User: What surface does the binder cover on its target, the GTP pyrophosphokinase rsh? Here are the sequences, the second a 63-residue minibinder.

Target: MIGEAAAFAEKAHRGVFRKGTDIPYITHPLETAVIVSAFTDDEEMIAAALLHDVMEDAGVTKGELEEAFGARVACLVMDESEDKRKTWQERKGYTVRHLSTASRDIKILALGDKLSNMRSTARDYLVVGDAIWQRFNEKDKKKHAWYYWGIARALKELEEHVYYQEYIMLCRNVFGPDMCLSGEEFPHNYNS

Starting binder: SESLLIILLEIKKMGGMTSGQIFKFALEILDSFLKNEEYREYDYEFVEDLIETFIEFLKEIFK

A model of the two together, with the target as the first chain:
Amino acid sequence: MIGEAAAFAEKAHRGVFRKGTDIPYITHPLETAVIVSAFTDDEEMIAAALLHDVMEDAGVTKGELEEAFGARVACLVMDESEDKRKTWQERKGYTVRHLSTASRDIKILALGDKLSNMRSTARDYLVVGDAIWQRFNEKDKKKHAWYYWGIARALKELEEHVYYQEYIMLCRNVFGPDMCLSGEEFPHNYNS
Amino acid sequence: SESLLIILLEIKKMGGMTSGQIFKFALEILDSFLKNEEYREYDYEFVEDLIETFIEFLKEIFK
Repeated sequence: MIGEAAAFAEKAHRGVFRKGTDIPYITHPLETAVIVSAFTDDEEMIAAALLHDVMEDAGVTKGELEEAFGARVACLVMDESEDKRKTWQERKGYTVRHLSTASRDIKILALGDKLSNMRSTARDYLVVGDAIWQRFNEKDKKKHAWYYWGIARALKELEEHVYYQEYIMLCRNVFGPDMCLSGEEFPHNYNS
Repeated sequence: SESLLIILLEIKKMGGMTSGQIFKFALEILDSFLKNEEYREYDYEFVEDLIETFIEFLKEIFK
């Protein structure tokens, strides 16, 4: 299952690069799967980590995933789907709230995805600083900080794992301290 | 890519590691090639071959 998922993801992401770099995009799903594999031996979880962006980024259908990898893998990948009719802030707010009450398995997948993203962002931040935010559709650093710290709060049940602790450290290095640590579920002004 | 294959085959032979531990170590090696600016000057075909070799290795360790 895992090897086939890796091959499928590589073909789906071929010729795609991480934003603002010449690093092949496939390195992100591979890294996500490695992180997830530290929490579980569940092959469907590891396969879902490898495949988590193929629907959003490569036009793969749920039916194609279900046929190739089964219903649970297809459902796990689809669970990260966003309602594209909504604004960036509405989609990310939904994600944080959803993760707050999600199963441990869904939280592990999210940590794998977001730690990989934070590693890439932190590396580039050391080189270009705040210019990095111009690479994204959302250019406001404070909104990115709100989102990534929101993920940190939603994933708190994983706090004893070194990967969660790394995620927190990277968030501090890039964004500074979480201004919402006093238990706010969303930033006090939602738009800041 | 021949250097990556040799390293990955030696990892497979070591024994005593889980498939997940082998995957992690192999990815660190792949990342050292792909995220090093010197190696990113290689042409696109080399990068694709390196990734395909890595994917074939994953098929073997999770077989």

Advisor: It covers a mostly helical face with charged loops at the rim. The binder's second helix lies across target Leu30, Glu31, Ala33 and Val34, while its third runs from target Pro24 and Ile26 past Glu10 to Ile2. All structures and binding outcomes here are computed, not measured.

User: For the first round, rate Lys24Arg, Val47Ile and Ile51Thr together: helps, hurts, or neutral?

Advisor: Hurts badly, by prediction. Originally, Lys24 rests on target Val34, Val47 grazes Pro24, and Ile51 sits against Glu10, Pro24 and Ile26. The variant has no reliable modelled placement, and no single replacement can be blamed.

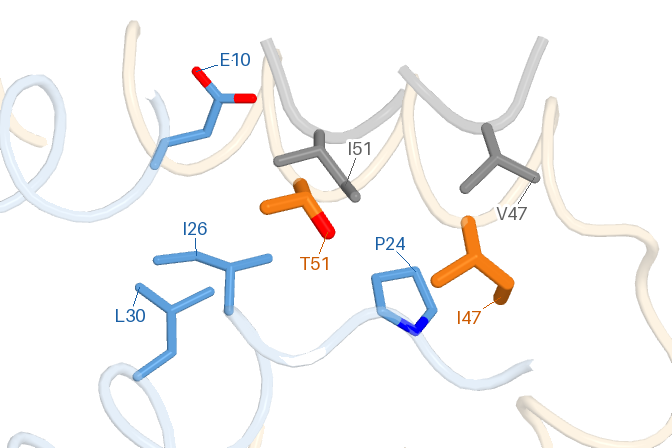
Ile51Thr and Val47Ile near target Glu10, Pro24, Ile26 and Leu30, with old side chains gray, new ones orange and target residues blue. Here and below, any dashes link polar atoms that lie close in one sampled model; the description keeps to bonds found in a majority of the models.

User: Describe the binding consequence of Glu52Lys.

Advisor: Decline, predicted to be steep. Glu52, on the third helix, brushes target Arg14, and with lysine the binder finds no dependable position. Putting a positive charge beside that arginine may cause repulsion.

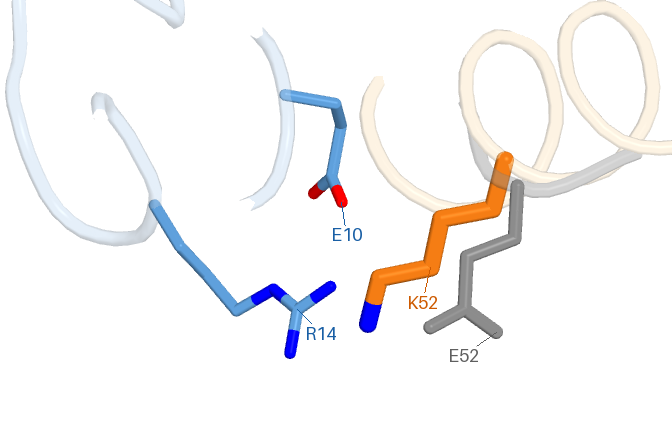
Glu52Lys beside target Glu10 and Arg14.

User: Tighter or looser binding after Arg40Ala with Glu52Arg?

Advisor: Much looser, in the prediction. Arg40, in a binder loop, lies against target Asp22 and near the like-charged Arg123. Again no credible complex emerges. A positive residue 52 may be the trouble, though losing Arg40 could contribute. The starting design remains the baseline.

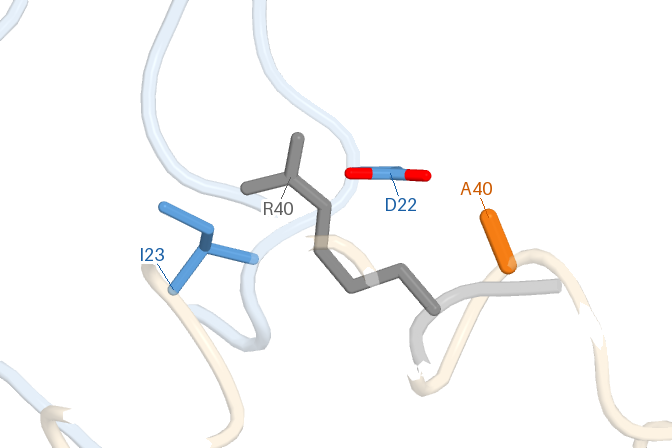
Arg40Ala near target Asp22 and Ile23, with the variant laid onto the earlier design's pose.

User: Do Gly20Val and Glu38Leu help, hurt, or do neither?

Advisor: They are predicted to help, and this becomes the baseline. Gly20, on the second helix, hardly reaches target Ser37, whereas valine settles against it, plausibly filling a gap. Neither version of residue 38 keeps a target contact, and binder Tyr44 now meets target Phe17. The credit belongs to the pair.

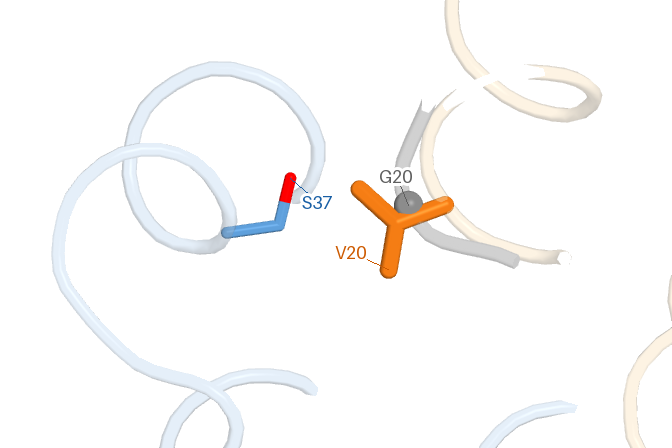
Gly20Val beside target Ser37.

User: A verdict on the effect of Lys24Arg with Lys59His?

Advisor: Decline, and a large one as computed. Lys24 leans on target Val34 and Lys59 on target Gly3. The variant's placement is too uncertain to show which replacement matters, so neither is kept.

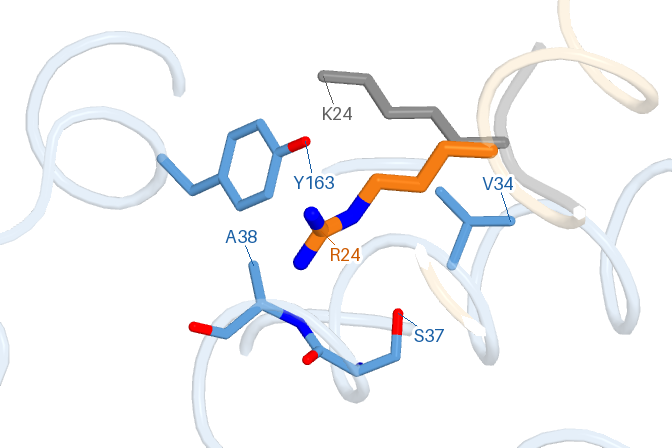
Lys24Arg near target Val34, Ser37, Ala38 and Tyr163, with the variant laid onto the earlier design's pose.

User: Tighter or looser with Leu27Tyr, Arg40Glu and Tyr44Arg?

Advisor: Tighter, as modelled, so all three enter the baseline. Tyr27 keeps leucine's contacts with target Leu30, Glu31 and Val34 and adds a hydrogen bond to the backbone of target Thr27. Residue 44 stays against Phe17, trading a hydrogen bond to Gly15's backbone for a salt bridge with Asp22. Residue 40 has no lasting contact before or after, and binder Glu52 loses both a salt bridge with target Arg14 and its closeness to the like-charged Glu10. This round cannot apportion the gain.

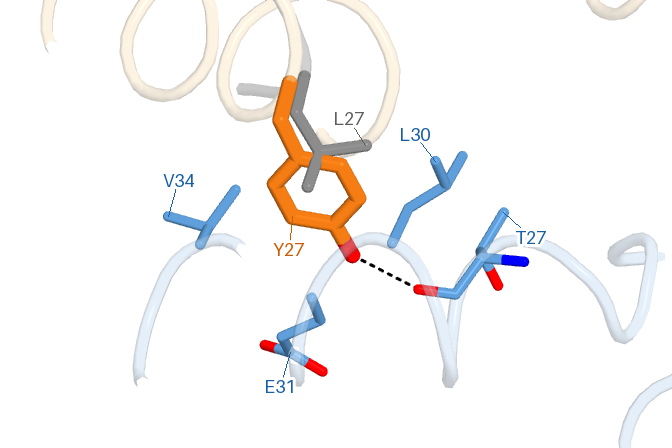
Leu27Tyr among target Thr27, Leu30, Glu31 and Val34.

User: How would you rate Val47Ile alone?

Advisor: Neutral, by prediction. Both side chains rest on target Pro24, and the extra carbon finds no new partner. Valine stays.

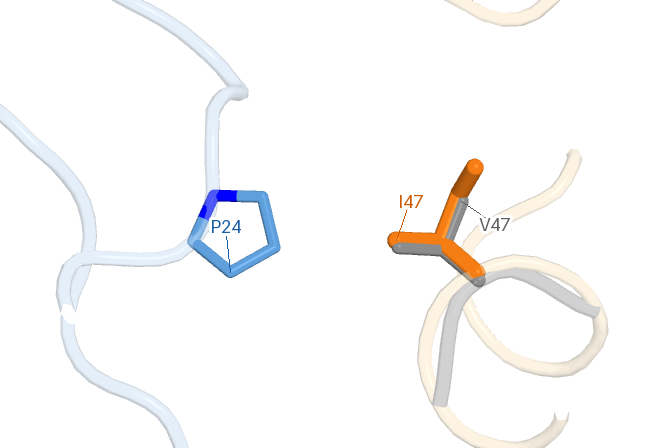
Val47Ile against target Pro24.

User: Describe Phe62Trp.

Advisor: Decline is the prediction. Near the binder's end, tryptophan keeps phenylalanine's contact with target Ile2 and adds a hydrogen bond to Glu43, while binder Phe23 loses target Leu30. The larger ring may fit less well, despite the new bond.

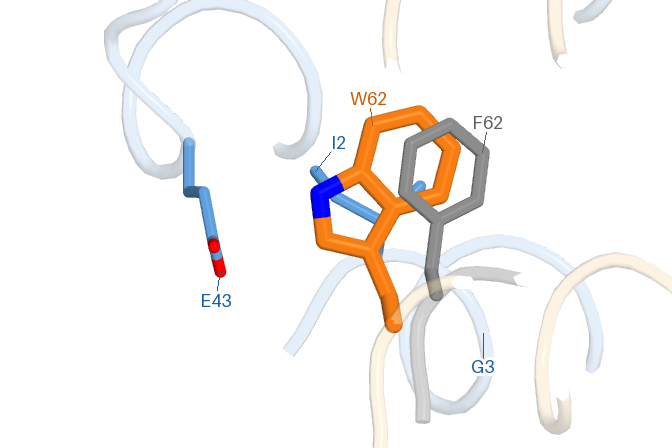
Phe62Trp near target Ile2, Gly3 and Glu43.

User: Is binding tighter or looser after Tyr27Phe and Tyr42His?

Advisor: Neither, really, as computed, so the baseline stands. Phe27 gives up the hydrogen bond but touches target Thr27, Leu30, Glu31 and Val34. In the loop, His42 loses tyrosine's faint contact with target Asp22, and binder Asp31 comes near the like-charged target Glu31. The ring at 27 seems to matter more than its hydroxyl.

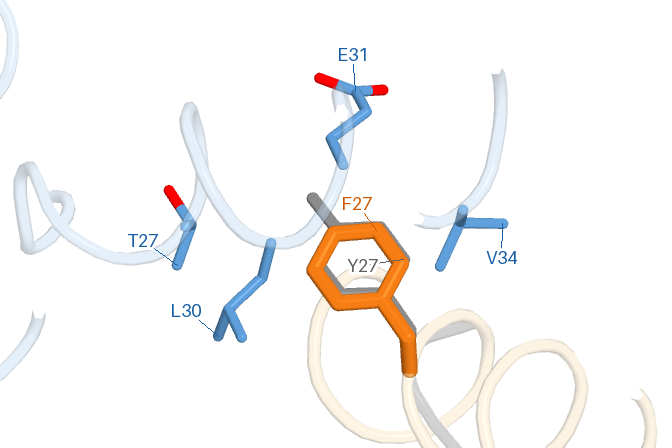
Tyr27Phe among target Thr27, Leu30, Glu31 and Val34.

User: Rate Leu34Glu with Tyr42Gln: helps, hurts, or neutral?

Advisor: Hurts greatly, the prediction says. Binder Leu34 skims target Pro24 and Thr27; glutamate presses on Thr27, and Gln42 lets go of Asp22. Binder Lys24 shifts from target Val34 to Ser37, and Phe23 leaves target Leu30. A charge at this largely uncharged patch may be costly, but its effect is not isolated.

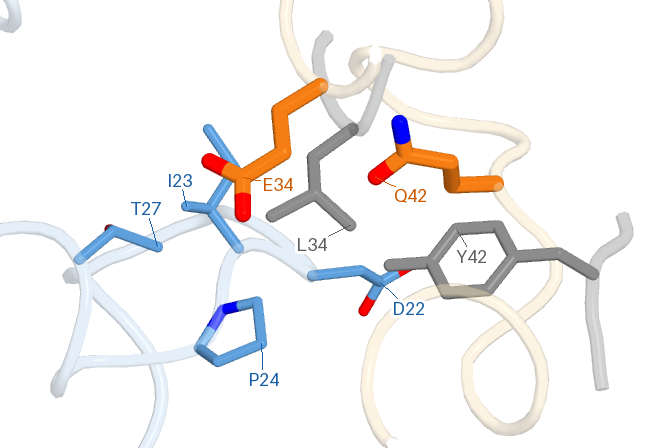
Leu34Glu and Tyr42Gln near target Asp22, Ile23, Pro24 and Thr27.

User: A verdict on Tyr27Leu?

Advisor: Decline, a sharp one in the modelling. Leucine still touches target Leu30 and Val34 but loses Glu31 and the hydrogen bond to Thr27. Since phenylalanine is tolerated, the likely loss is a broad aromatic face spanning this target helix. Tyrosine stays.

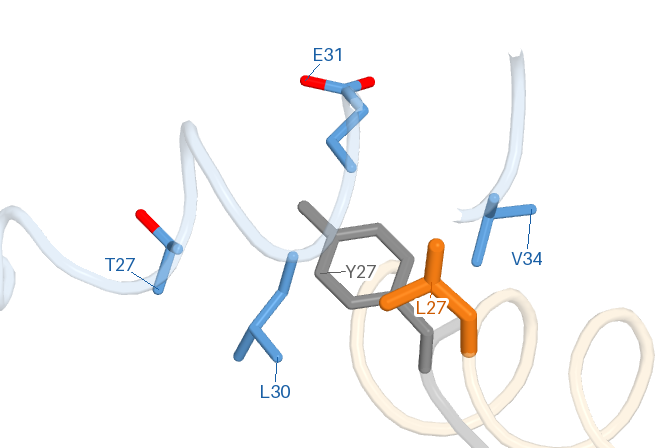
Tyr27Leu among target Thr27, Leu30, Glu31 and Val34.

User: Tighter or looser after Lys24Arg alone?

Advisor: Predicted tighter, making it the baseline. Arginine keeps lysine's contact with target Val34 and reaches Ser37, hydrogen bonding to its side chain and backbone, although Phe23 loses target Leu30. Arginine's reach and multiple donors probably suit that serine. The earlier declines involving it may reflect its companion replacements or the different baselines.

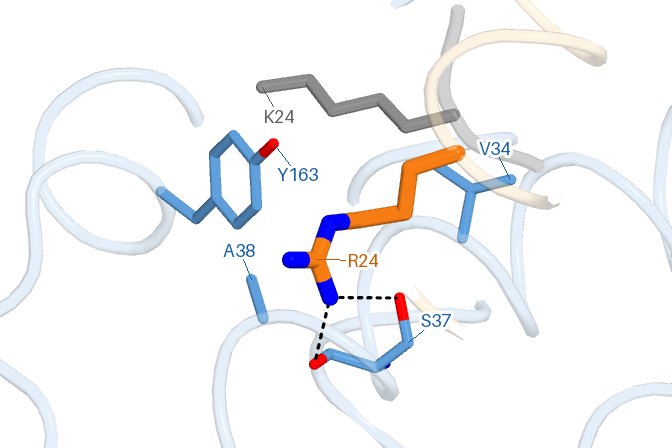
Lys24Arg near target Val34, Ser37, Ala38 and Tyr163.

User: Do Tyr27Gln, Leu30Met and Leu58Ile help or hurt?

Advisor: They are expected to hurt severely. Gln27 keeps target Leu30 and Val34 but loses Glu31, as leucine does. Binder residue 30 loses its light touch on target Leu30, and residue 58 goes from grazing target Gly3, Ala6 and Leu30 to resting on Ile2 and Ala6. The missing ring is a plausible cause, though the others may contribute.

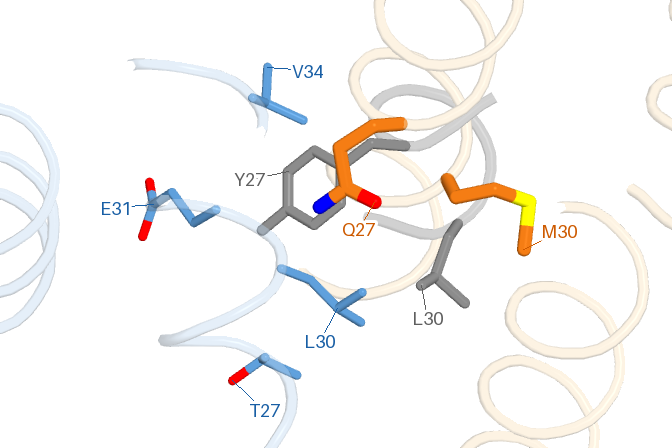
Tyr27Gln and Leu30Met near target Thr27, Leu30, Glu31 and Val34.

User: Sum up Phe23Leu, Arg24Gln and Ile51Val.

Advisor: Decline, predicted to be large. Leu23 keeps target Val34 but loses Ala33, Gln24 keeps Val34 but loses Ser37, and Val51 keeps Ile26 but loses Glu10. The binder shifts, and its Ile55 leaves target Ala7. Shrinking three interface side chains together probably undermines the fit.

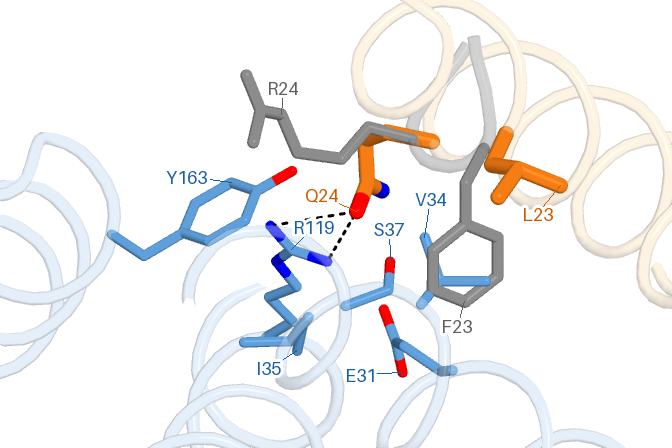
Arg24Gln and Phe23Leu near target Glu31, Val34, Ile35 and Ser37, with the old binder laid onto the new pose.

User: Tighter or looser with just Ile51Thr?

Advisor: Looser, as computed. Isoleucine spans target Glu10 and Ile26; threonine keeps Ile26 and meets Pro24 but loses Glu10. Binder Arg44 gains contacts around target Thr21 and Asp22, while Tyr42 loses Asp22. Like valine, threonine may be too short, and it is also more polar.

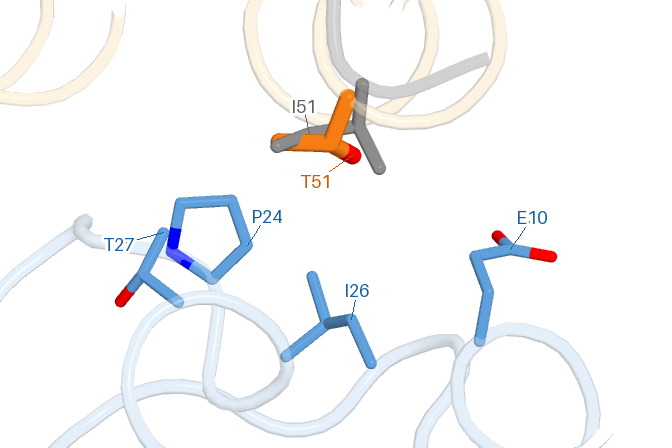
Ile51Thr among target Glu10, Pro24, Ile26 and Thr27.

User: What is your rating of Phe62Val?

Advisor: It hurts, by prediction. Valine still touches target Ile2, but binder Phe23 now reaches Ile2 and Ile46, while Arg24 loses Val34 and its bond to Ser37's side chain. With tryptophan also worse, phenylalanine's size appears to seat this end best.

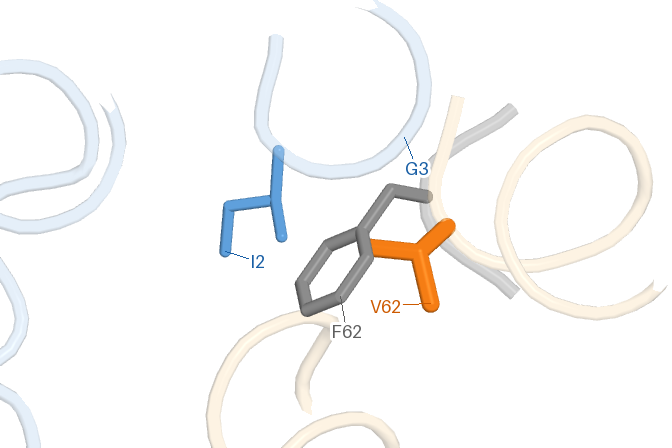
Phe62Val beside target Ile2 and Gly3.

User: And Arg24Glu?

Advisor: Decline, as modelled. Glutamate keeps target Val34 but loses all contact with Ser37, even as binder Arg44 regains its salt bridge with target Asp22. Shorter and lacking side-chain donors, glutamate probably cannot reproduce arginine's bonds.

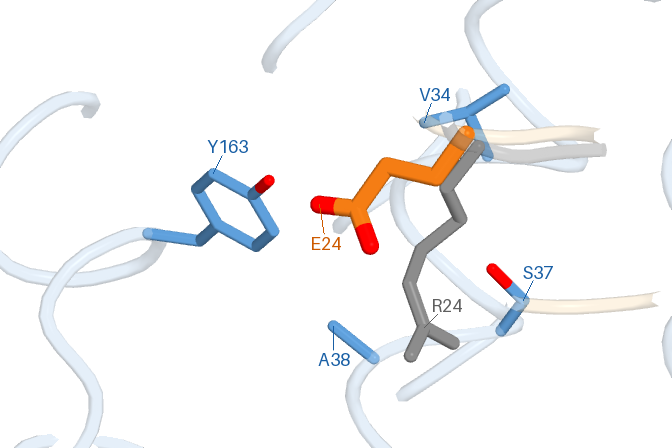
Arg24Glu near target Val34, Ser37, Ala38 and Tyr163.

User: Tighter or looser after Leu34Ile and Glu48Val?

Advisor: Neither, really, in the prediction. Binder residue 34 only brushes target Thr27 in either form, and residue 48 has no persistent contact. Both seem peripheral, and the baseline is unchanged.

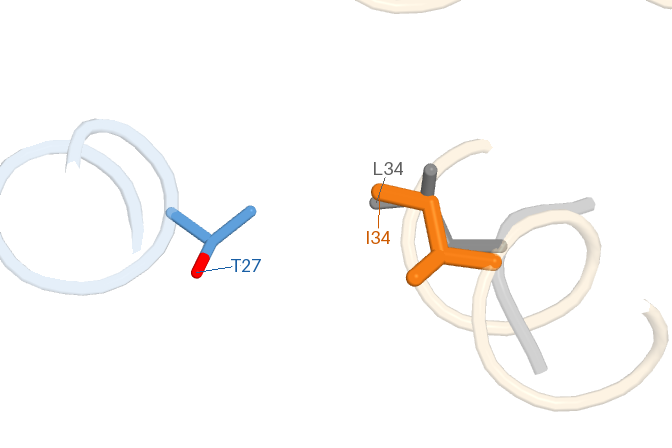
Leu34Ile beside target Thr27.

User: Which design comes out best?

Advisor: The one carrying Gly20Val, Lys24Arg, Leu27Tyr, Glu38Leu, Arg40Glu and Tyr44Arg. It is predicted to bind far better than the start, with a confidently modelled interface.

Final binder: SESLLIILLEIKKMGGMTSVQIFRFAYEILDSFLKNELYEEYDREFVEDLIETFIEFLKEIFK

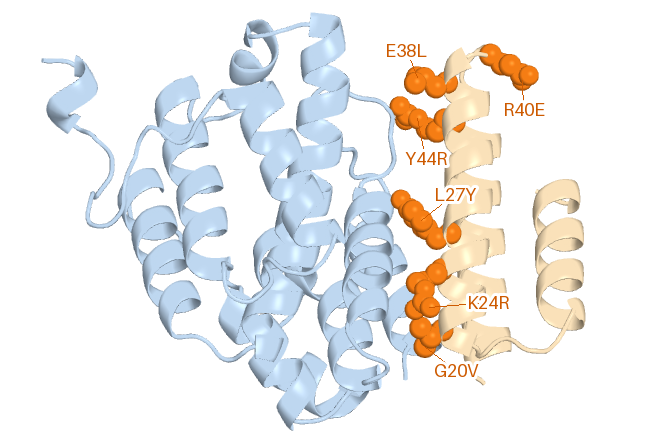
The whole final complex, with the target pale blue, the binder pale orange and side chains that differ from the start as orange spheres.

User: So what does this target want from a binder?

Advisor: On the second helix, the predictions favor an aromatic ring at 27 over target Leu30, Glu31 and Val34, and arginine at 24 to hydrogen bond with Ser37. Val20 against target Ser37 and Ile46, and Phe23 against Ala33 and Val34, complete that side, though neither is tested alone.

On the third helix, they favor isoleucine at 51 across target Glu10 and Ile26, phenylalanine at 62 against Ile2, and valine or isoleucine at 47 on Pro24. Binder Phe54 on target Leu30 and Ile55 on Ala6, Ala7 and Glu10 also carry the interface but are never varied.

They disfavor a nonaromatic residue at 27, glutamate at 24, threonine at 51, a larger or smaller residue at 62, positive charge at 52 near target Arg14 and, less certainly, glutamate at 34. Overall, they favor well-sized nonpolar contacts along the target's helices, where an extra hydrogen bond does not necessarily make up for a poorer fit.